Student: The target is large ribosomal subunit protein uL10: MNVAILEQKKQQVQEIAEKIKSSVSCVVIDPRGLTVYESTELRKKLHDEGIELKVIKNNISARAAKEAGYEELSDLFVGPSAIAFSPNDAVAPARIIYDFMKKNSKLQVKGGFVEKKIVSVEKLAEVAKLPNRDGMLSMLLSVLQAPLRNLAYAIKQIAEKDTSAEATE

The starting minibinder is: SRREWRRRMIEELRRDYAELKRSADEMIEAVRSGRADDDEGMLRLMRRLLRFQRNYRRAMRKLELLIRDQQ

In silico complex, binder last:
């Protein structure tokens, strides 16, 4: 066994484990089927939100996940894998990756964690549907206020019509 | 009787509206106060929004029945 190679692998594991520990969210993907151009585009979109996407050998990723306290993630590192590390935004990696998947059906999400909790692929898809905070408030105002106003008005109209029919009969 | 049915349905709709309004106000307040800033809070907000939409559709169905009955 070459001691220098073993020490290199230990350093890589430590580096990736630190990235995992410092992240509020990580999403693990299978990058197969992406062209170099598509991979560059995805990496840029993630980078614009402070998210780093790295392709890492599975034995390094699995050991790093275990050292970071996410031993259950080791099962995800079968086949080609890349990890998106998000230090500050728990929603953005899932949102960006799932938006990208709409245009690139070959991209697959394997799993990840959100807010230090391992989550299923189904839950990541739910998280990906969340708008950012500014968009969330705008969405709530638009989808809540008009329906409520319309319902209140319609109830008033029905009640007034019912009272009027009573009076004439 | 049909008149009693209509009054009961209108009263149910008023209750439904009050519940929907309270839920909407709470969701808006959760976002404004930062309670939806973490992912658990955001997921709870999304579940509440989905429940709001279901309850709104149910209220609209009751309203449609009343409109047809008055025609």
């Amino acid at each position: 066994m070459n001691v220098a190679i073993l020490e290199q692998k230990k350093q890589q594991v430590q580096e990736i484990a630190e990235k995992i520990k410092s992240s509020v969210s990580c999403v693990v993907i299978d990058p197969r089927g992406l062209t170099v151009y598509e991979s560059t585009e995805l990496r840029k979109k993630l980078h614009d939100e402070g998210i780093e996407l790295k392709v890492i050998k599975n034995n390094i990723s699995a050991r790093a996940a275990k050292e970071a306290g996410y031993e259950e993630l080791s099962d995800l590192f079968v086949g080609p894998s890349a990890i998106a590390f998000s230090p500050n935004d728990a929603v953005a990696p899932a949102r960006i990756i799932y938006d990208f998947m709409k245009k690139n059906s070959k991209l697959q999400v394997k799993g990840g964690f959100v807010e230090k909790k391992i989550v299923s692929v189904e839950k990541l898809a739910e998280v990906a549907k969340l708008p950012n905070r500014d968009g969330m408030l705008s969405m709530l105002l638009s989808v809540l206020q008009a329906p409520l106003r319309n319902l209140a008005y319609a109830i008033k109209q029905i009640a007034e019509k019912d009272t009027s029919a009573e009076a004439t009969e | 009787s049909r008149r009693e049915w209509r009054r009961r349905m209108i009263e149910e709709l008023r209750r439904d509206y009050a519940e929907l309004k309270r839920s909407a106000d709470e969701m808006i307040e959760a976002v404004r106060s930062g309670r939806a800033d973490d992912d658990e809070g955001m997921l709870r907000l999304m579940r509440r929004l989905l429940r709001f939409q279901r309850n709104y559709r149910r209220a609209m169905r009751k309203l449609e029945l009343l409109i047809r009955d008055q025609q």

Tutor: Every structure and outcome here is a computer prediction, not a measurement.

Student: What happens with Y17T and Y56G, one swap in each binder helix?

Tutor: Computed binding goes down. In the parent, our best design so far, Y17 rests on target L148, L151 and A152, and Y56 on target P147 and L151. The variant cannot be placed reliably. Removing both rings probably uncovers this nonpolar patch, though their effects can't be separated.

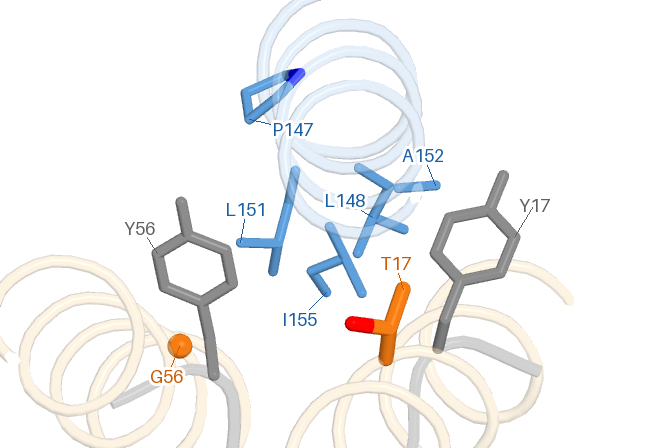
Y17T and Y56G near target P147, L148, L151 and A152, with old side chains gray, new ones orange and target residues blue. These views use one predicted model apiece and draw its polar contacts as dashes; the text counts only contacts that most of the models share.

Student: And L13N with K21W, both in the first helix?

Tutor: That is a large predicted loss. L13 lies against target I155, while K21 only grazes target L148. Polar asparagine may suit I155 poorly, or tryptophan may crowd the interface, but the model finds no dependable arrangement to tell us which.

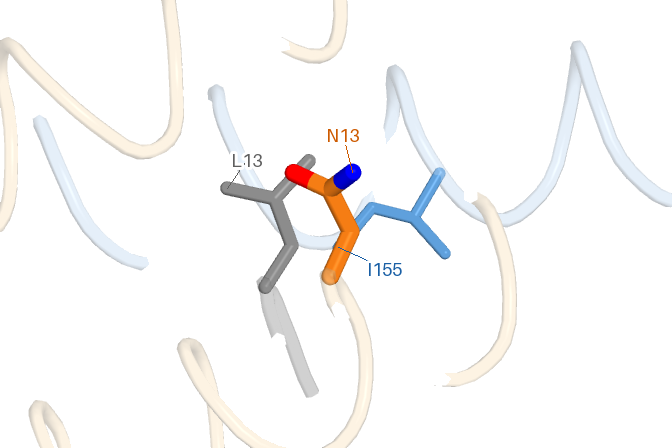
L13N beside target I155.

Student: What about L66Q, late in the second helix?

Tutor: It is predicted to weaken binding. Glutamine touches target I158 as leucine does, and binder L63 now reaches I158 too, so the contacts don't explain the drop.

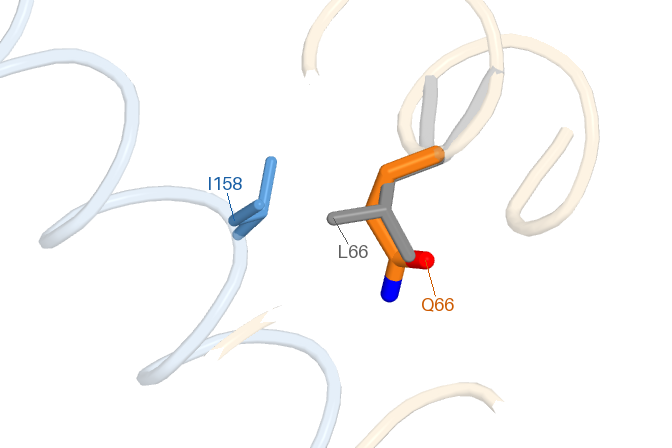
L66Q by target I158, with the old binder laid onto the new pose.

Student: How does M42V fare, early in that helix?

Tutor: Predicted binding is about the same, so the parent stays. Methionine meets target L130 and M136, whereas the shorter valine holds no lasting contact. That reach appears dispensable.

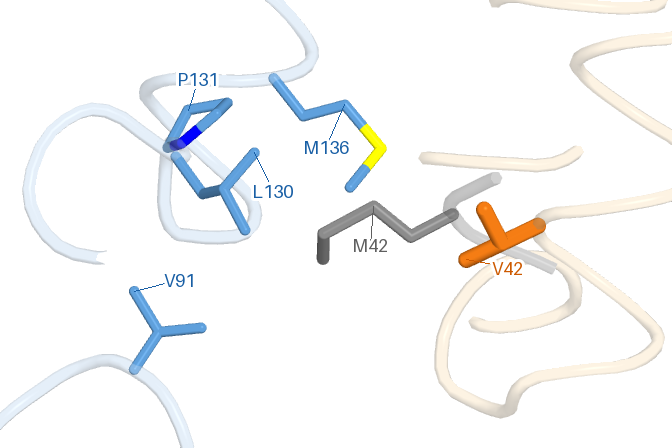
M42V near target V91, L130, P131 and M136.

Student: And L49D with A59Y, further along it?

Tutor: This variant is far less likely to bind, by the model, and its placement is uncertain. In the parent, L49 brushes target L140, V143 and L144, and A59 brushes target L151. Burying a charge could be costly, as could forcing a ring into alanine's space.

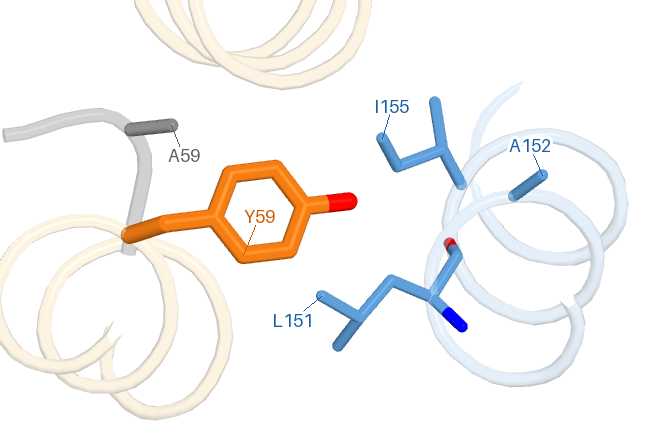
A59Y near target L151, A152 and I155.

Student: What does E40D do?

Tutor: It leaves computed binding essentially unchanged and isn't kept. Neither acid, near the start of the second helix, touches the target consistently here, which may be why shortening it matters little.

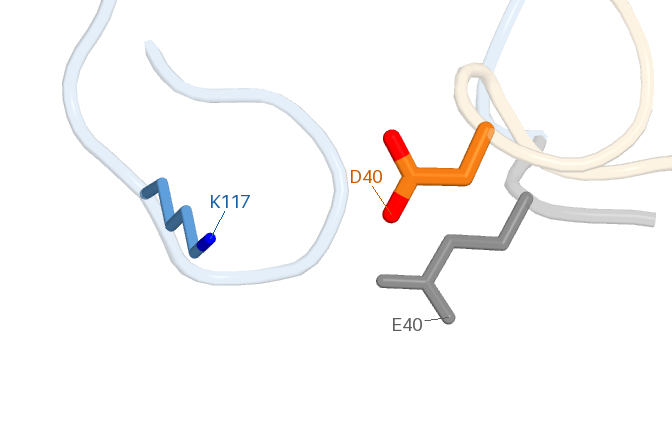
E40D with target K117.

Student: What about L63V, in the second helix?

Tutor: It is a predicted gain and becomes the parent. Valine keeps leucine's contact with target A154. Binder A59 settles against target L151 and binder Q70 hydrogen-bonds to target D162, while binder Y56 and I10 lose their respective contacts with those residues. The smaller side chain may let the helix seat differently.

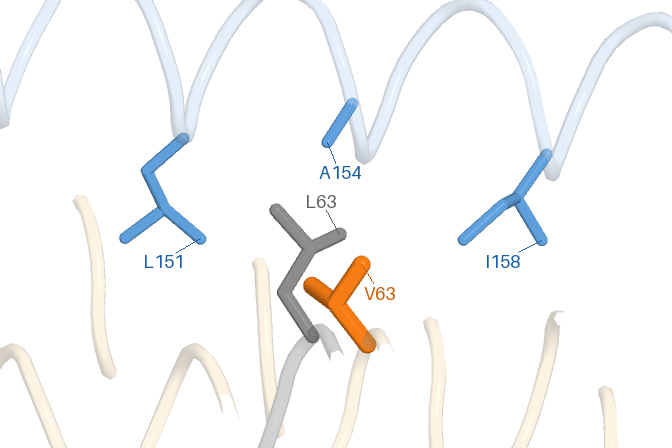
L63V among target L151, A154 and I158.

Student: And F52W with Q70R, in the same helix?

Tutor: The prediction hardly moves, so neither is kept. Tryptophan covers target L144 and L148 as phenylalanine does. Arginine stays against target K161 and turns the hydrogen bond with D162 into a salt bridge. Binder Y56 also bonds to the backbone of target P147, yet these polar links bring no net benefit.

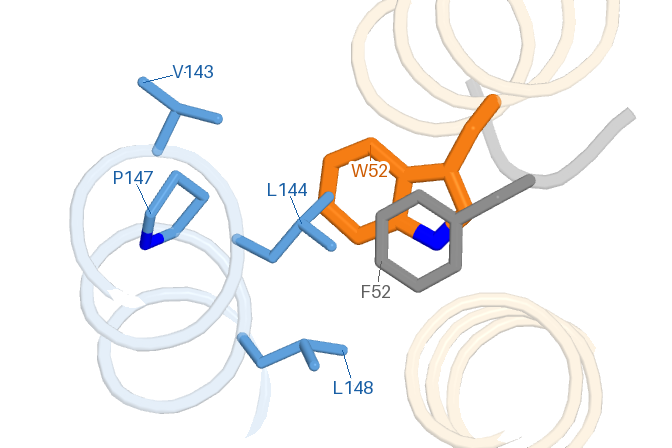
F52W near target V143, L144, P147 and L148.

Student: How does D39V fare, where the second helix begins?

Tutor: It is predicted to strengthen binding and joins L63V in the parent. Aspartate's salt bridge with target K123 gives way to valine nestling against target V114, E115 and V127, with a backbone hydrogen bond to E115. Binder I28 and L43 also pick up target L141 and E126, respectively. A compact nonpolar group seems to suit this patch better than an acid.

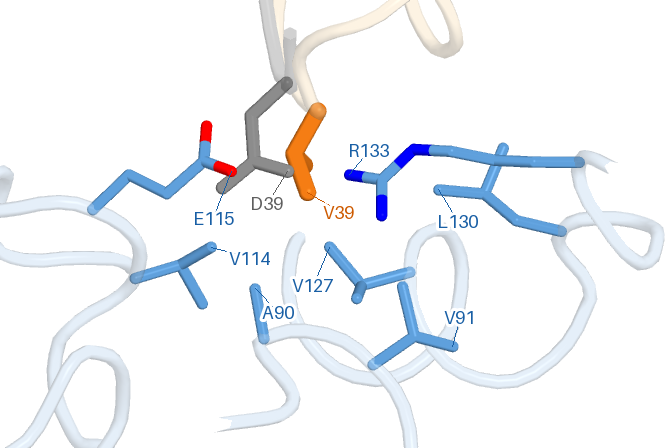
D39V near target V114, E115 and V127, with the old binder overlaid on the new pose.

Student: What about Q70I, near the binder's end?

Tutor: There is no real predicted change, and the parent stands. Isoleucine keeps glutamine's contact with target K161 and adds target I158, but extra nonpolar contact at this edge seems to count for little.

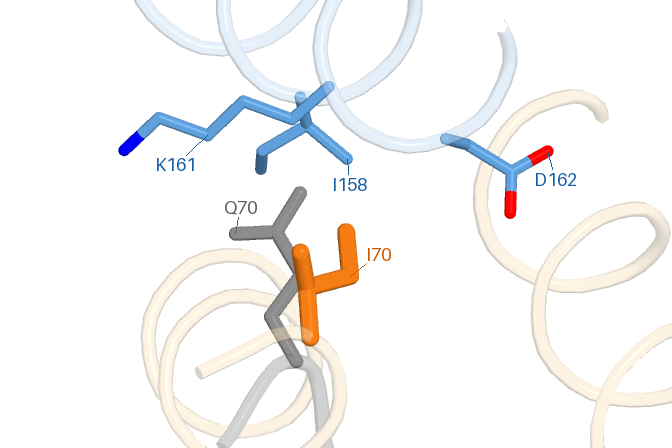
Q70I beside target I158, K161 and D162.

Student: And V31R, late in the first helix?

Tutor: Computed binding falls sharply. Valine sits among target M136, L137 and L140. Arginine instead lies along target R133 and forms a salt bridge with D134. The binder shifts, and its I10 loses target I158 and A159. The hydrophobic patch probably cannot accommodate a long, charged side chain.

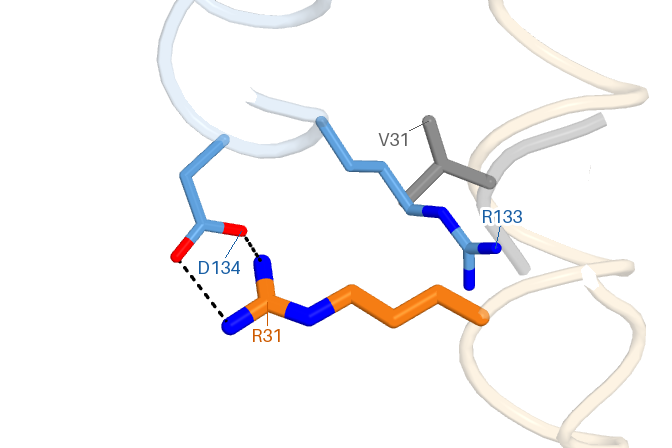
V31R with target R133 and D134, the old binder superposed on the new pose.

Student: What do F52I and L66D do together?

Tutor: The variant is about as likely to bind as the parent, by the model, and isn't adopted. F52 spans target L144, P147 and L148, while isoleucine retains only L144. Aspartate just skims target I158, where leucine rests. New links from binder R6 to the I158 backbone and from binder R7 to target D162 may compensate. So despite L66Q, position 66 need not always be nonpolar.

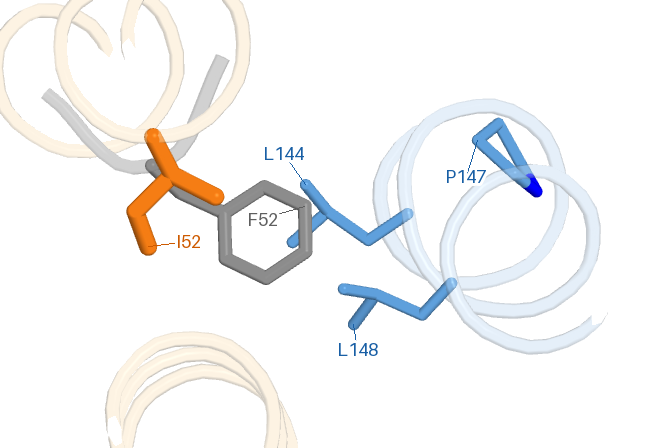
F52I near target L144, P147 and L148.

Student: And D37K, in the loop between the binder's helices?

Tutor: Computed binding holds level, so D37 stays. Both residues make a backbone hydrogen bond with target R133, which may explain why reversing the side chain's charge is tolerated.

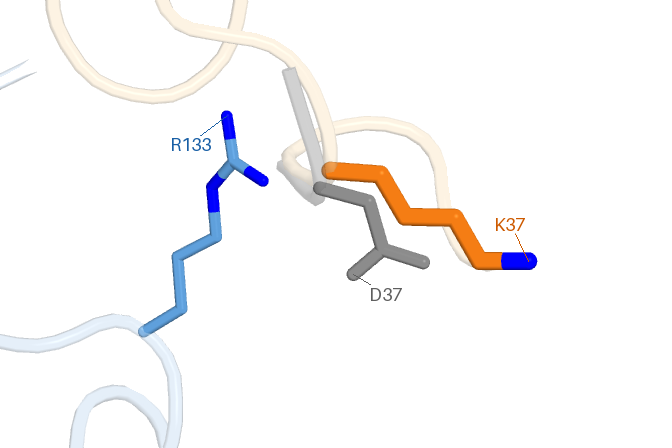
D37K beside target R133.

Student: How about I28Y, in the first helix?

Tutor: It makes little predicted difference and isn't carried forward. Isoleucine touches target L141 and L144, and tyrosine extends that to L137 and L140, while binder V63 loses target I158. There seems to be room for a ring, but no reward.

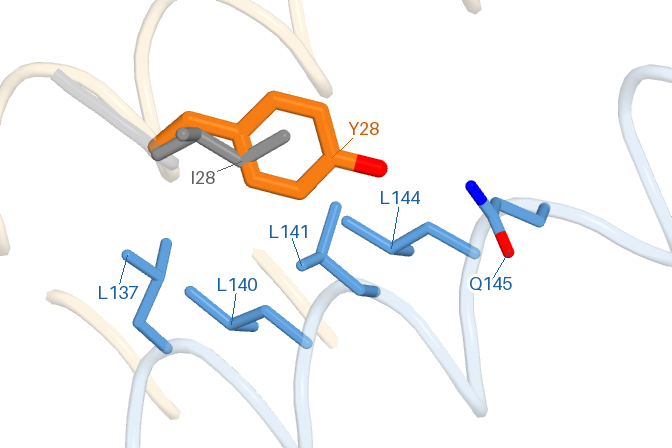
I28Y among target L137, L140, L141 and L144.

Student: What happens with V39E?

Tutor: That is a predicted loss, so valine stays. Glutamate gives up target V114, E115 and V127 for a salt bridge with K123, much like the original aspartate. Binder E40 and L43 lose K123, and binder D37 loses its bond to target R133. Both acids now trail valine, suggesting that its snug fit is worth more than the charge pair.

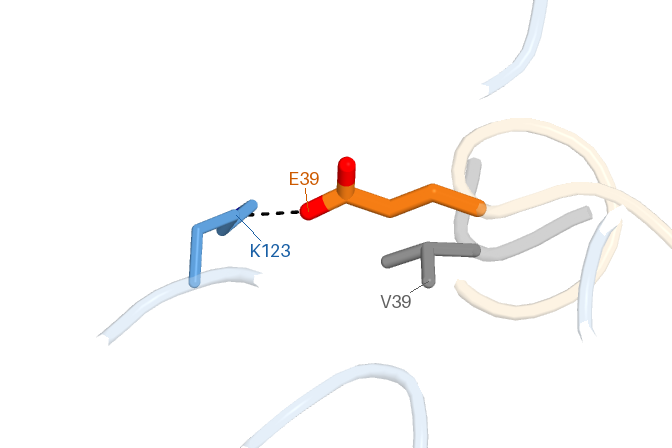
V39E with target K123, the old binder laid onto the new pose.

Student: And M42D with Y56F?

Tutor: Modelled binding is much the same, and the parent is unchanged. Aspartate keeps target L130, loses M136 and pairs with R133. Phenylalanine keeps target P147 and adds L151, so tyrosine's hydroxyl looks unnecessary, at least in this pairing.

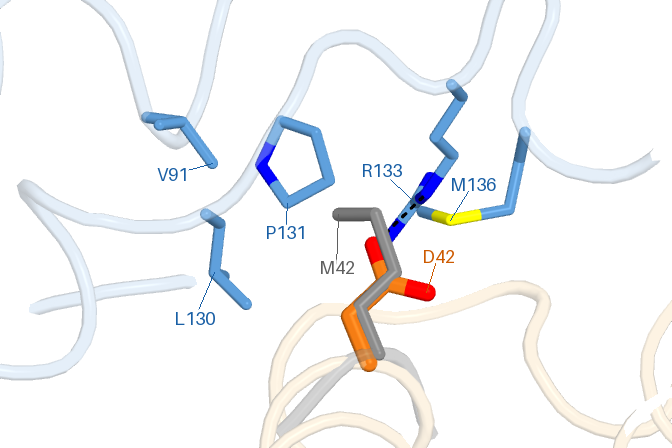
M42D near target L130, R133 and M136.

Student: What about M42A with F52W?

Tutor: Computed binding goes up, and both swaps enter the parent. Alanine keeps target L130 but lets go of M136, while tryptophan covers target L144, P147 and L148 as phenylalanine does. Binder M46 gains target M139, binder L49 gains target L140, and binder I10 regains target D162. Less bulk at one position and more at the other may seat the helix better. Neither swap is tested alone, so the credit belongs to the pair.

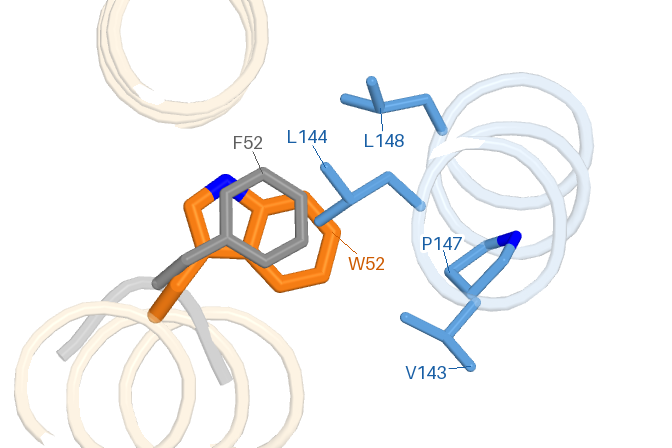
F52W beside target V143, L144, P147 and L148.

Student: Which design ranks best overall?

Tutor: The one carrying D39V, M42A, F52W and L63V. It has a confidently modelled interface and is far more likely to bind than the start, by the model: SRREWRRRMIEELRRDYAELKRSADEMIEAVRSGRADDVEGALRLMRRLLRWQRNYRRAMRKVELLIRDQQ

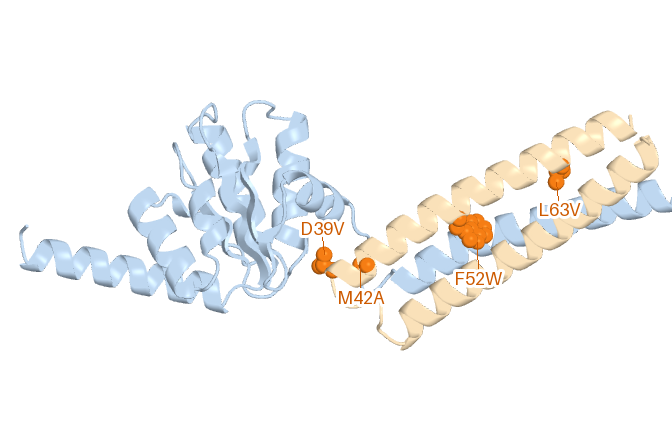
The final complex, with the target pale blue, the binder pale orange and the side chains changed by D39V, M42A, F52W and L63V as orange spheres.

Student: So what does this target want from a binder?

Tutor: The predictions favor a long nonpolar face against the target's helical surface from M136 to A159. Binder I10, L13, Y17, I28 and V31 supply it from one helix, and L45, L49, W52, Y56, V63 and L66 from the other. They favor compact valine over an acid at 39 and over leucine at 63, and a small alanine at 42 paired with a broad tryptophan at 52. Salt bridges sit at the margins, such as binder R6 with target D162 and binder R47 with target E126, and binder positions 37 and 70 tolerate quite different side chains.

They argue against arginine at 31, an acid at 39 and glutamine at 66. From paired swaps only, they also warn against removing both rings at 17 and 56, or combining a polar residue at 13 or 49 with added bulk at 21 or 59, respectively. Extra contacts alone don't ensure a predicted gain, and at 31 and 39 a salt bridge is a poor trade for nonpolar packing.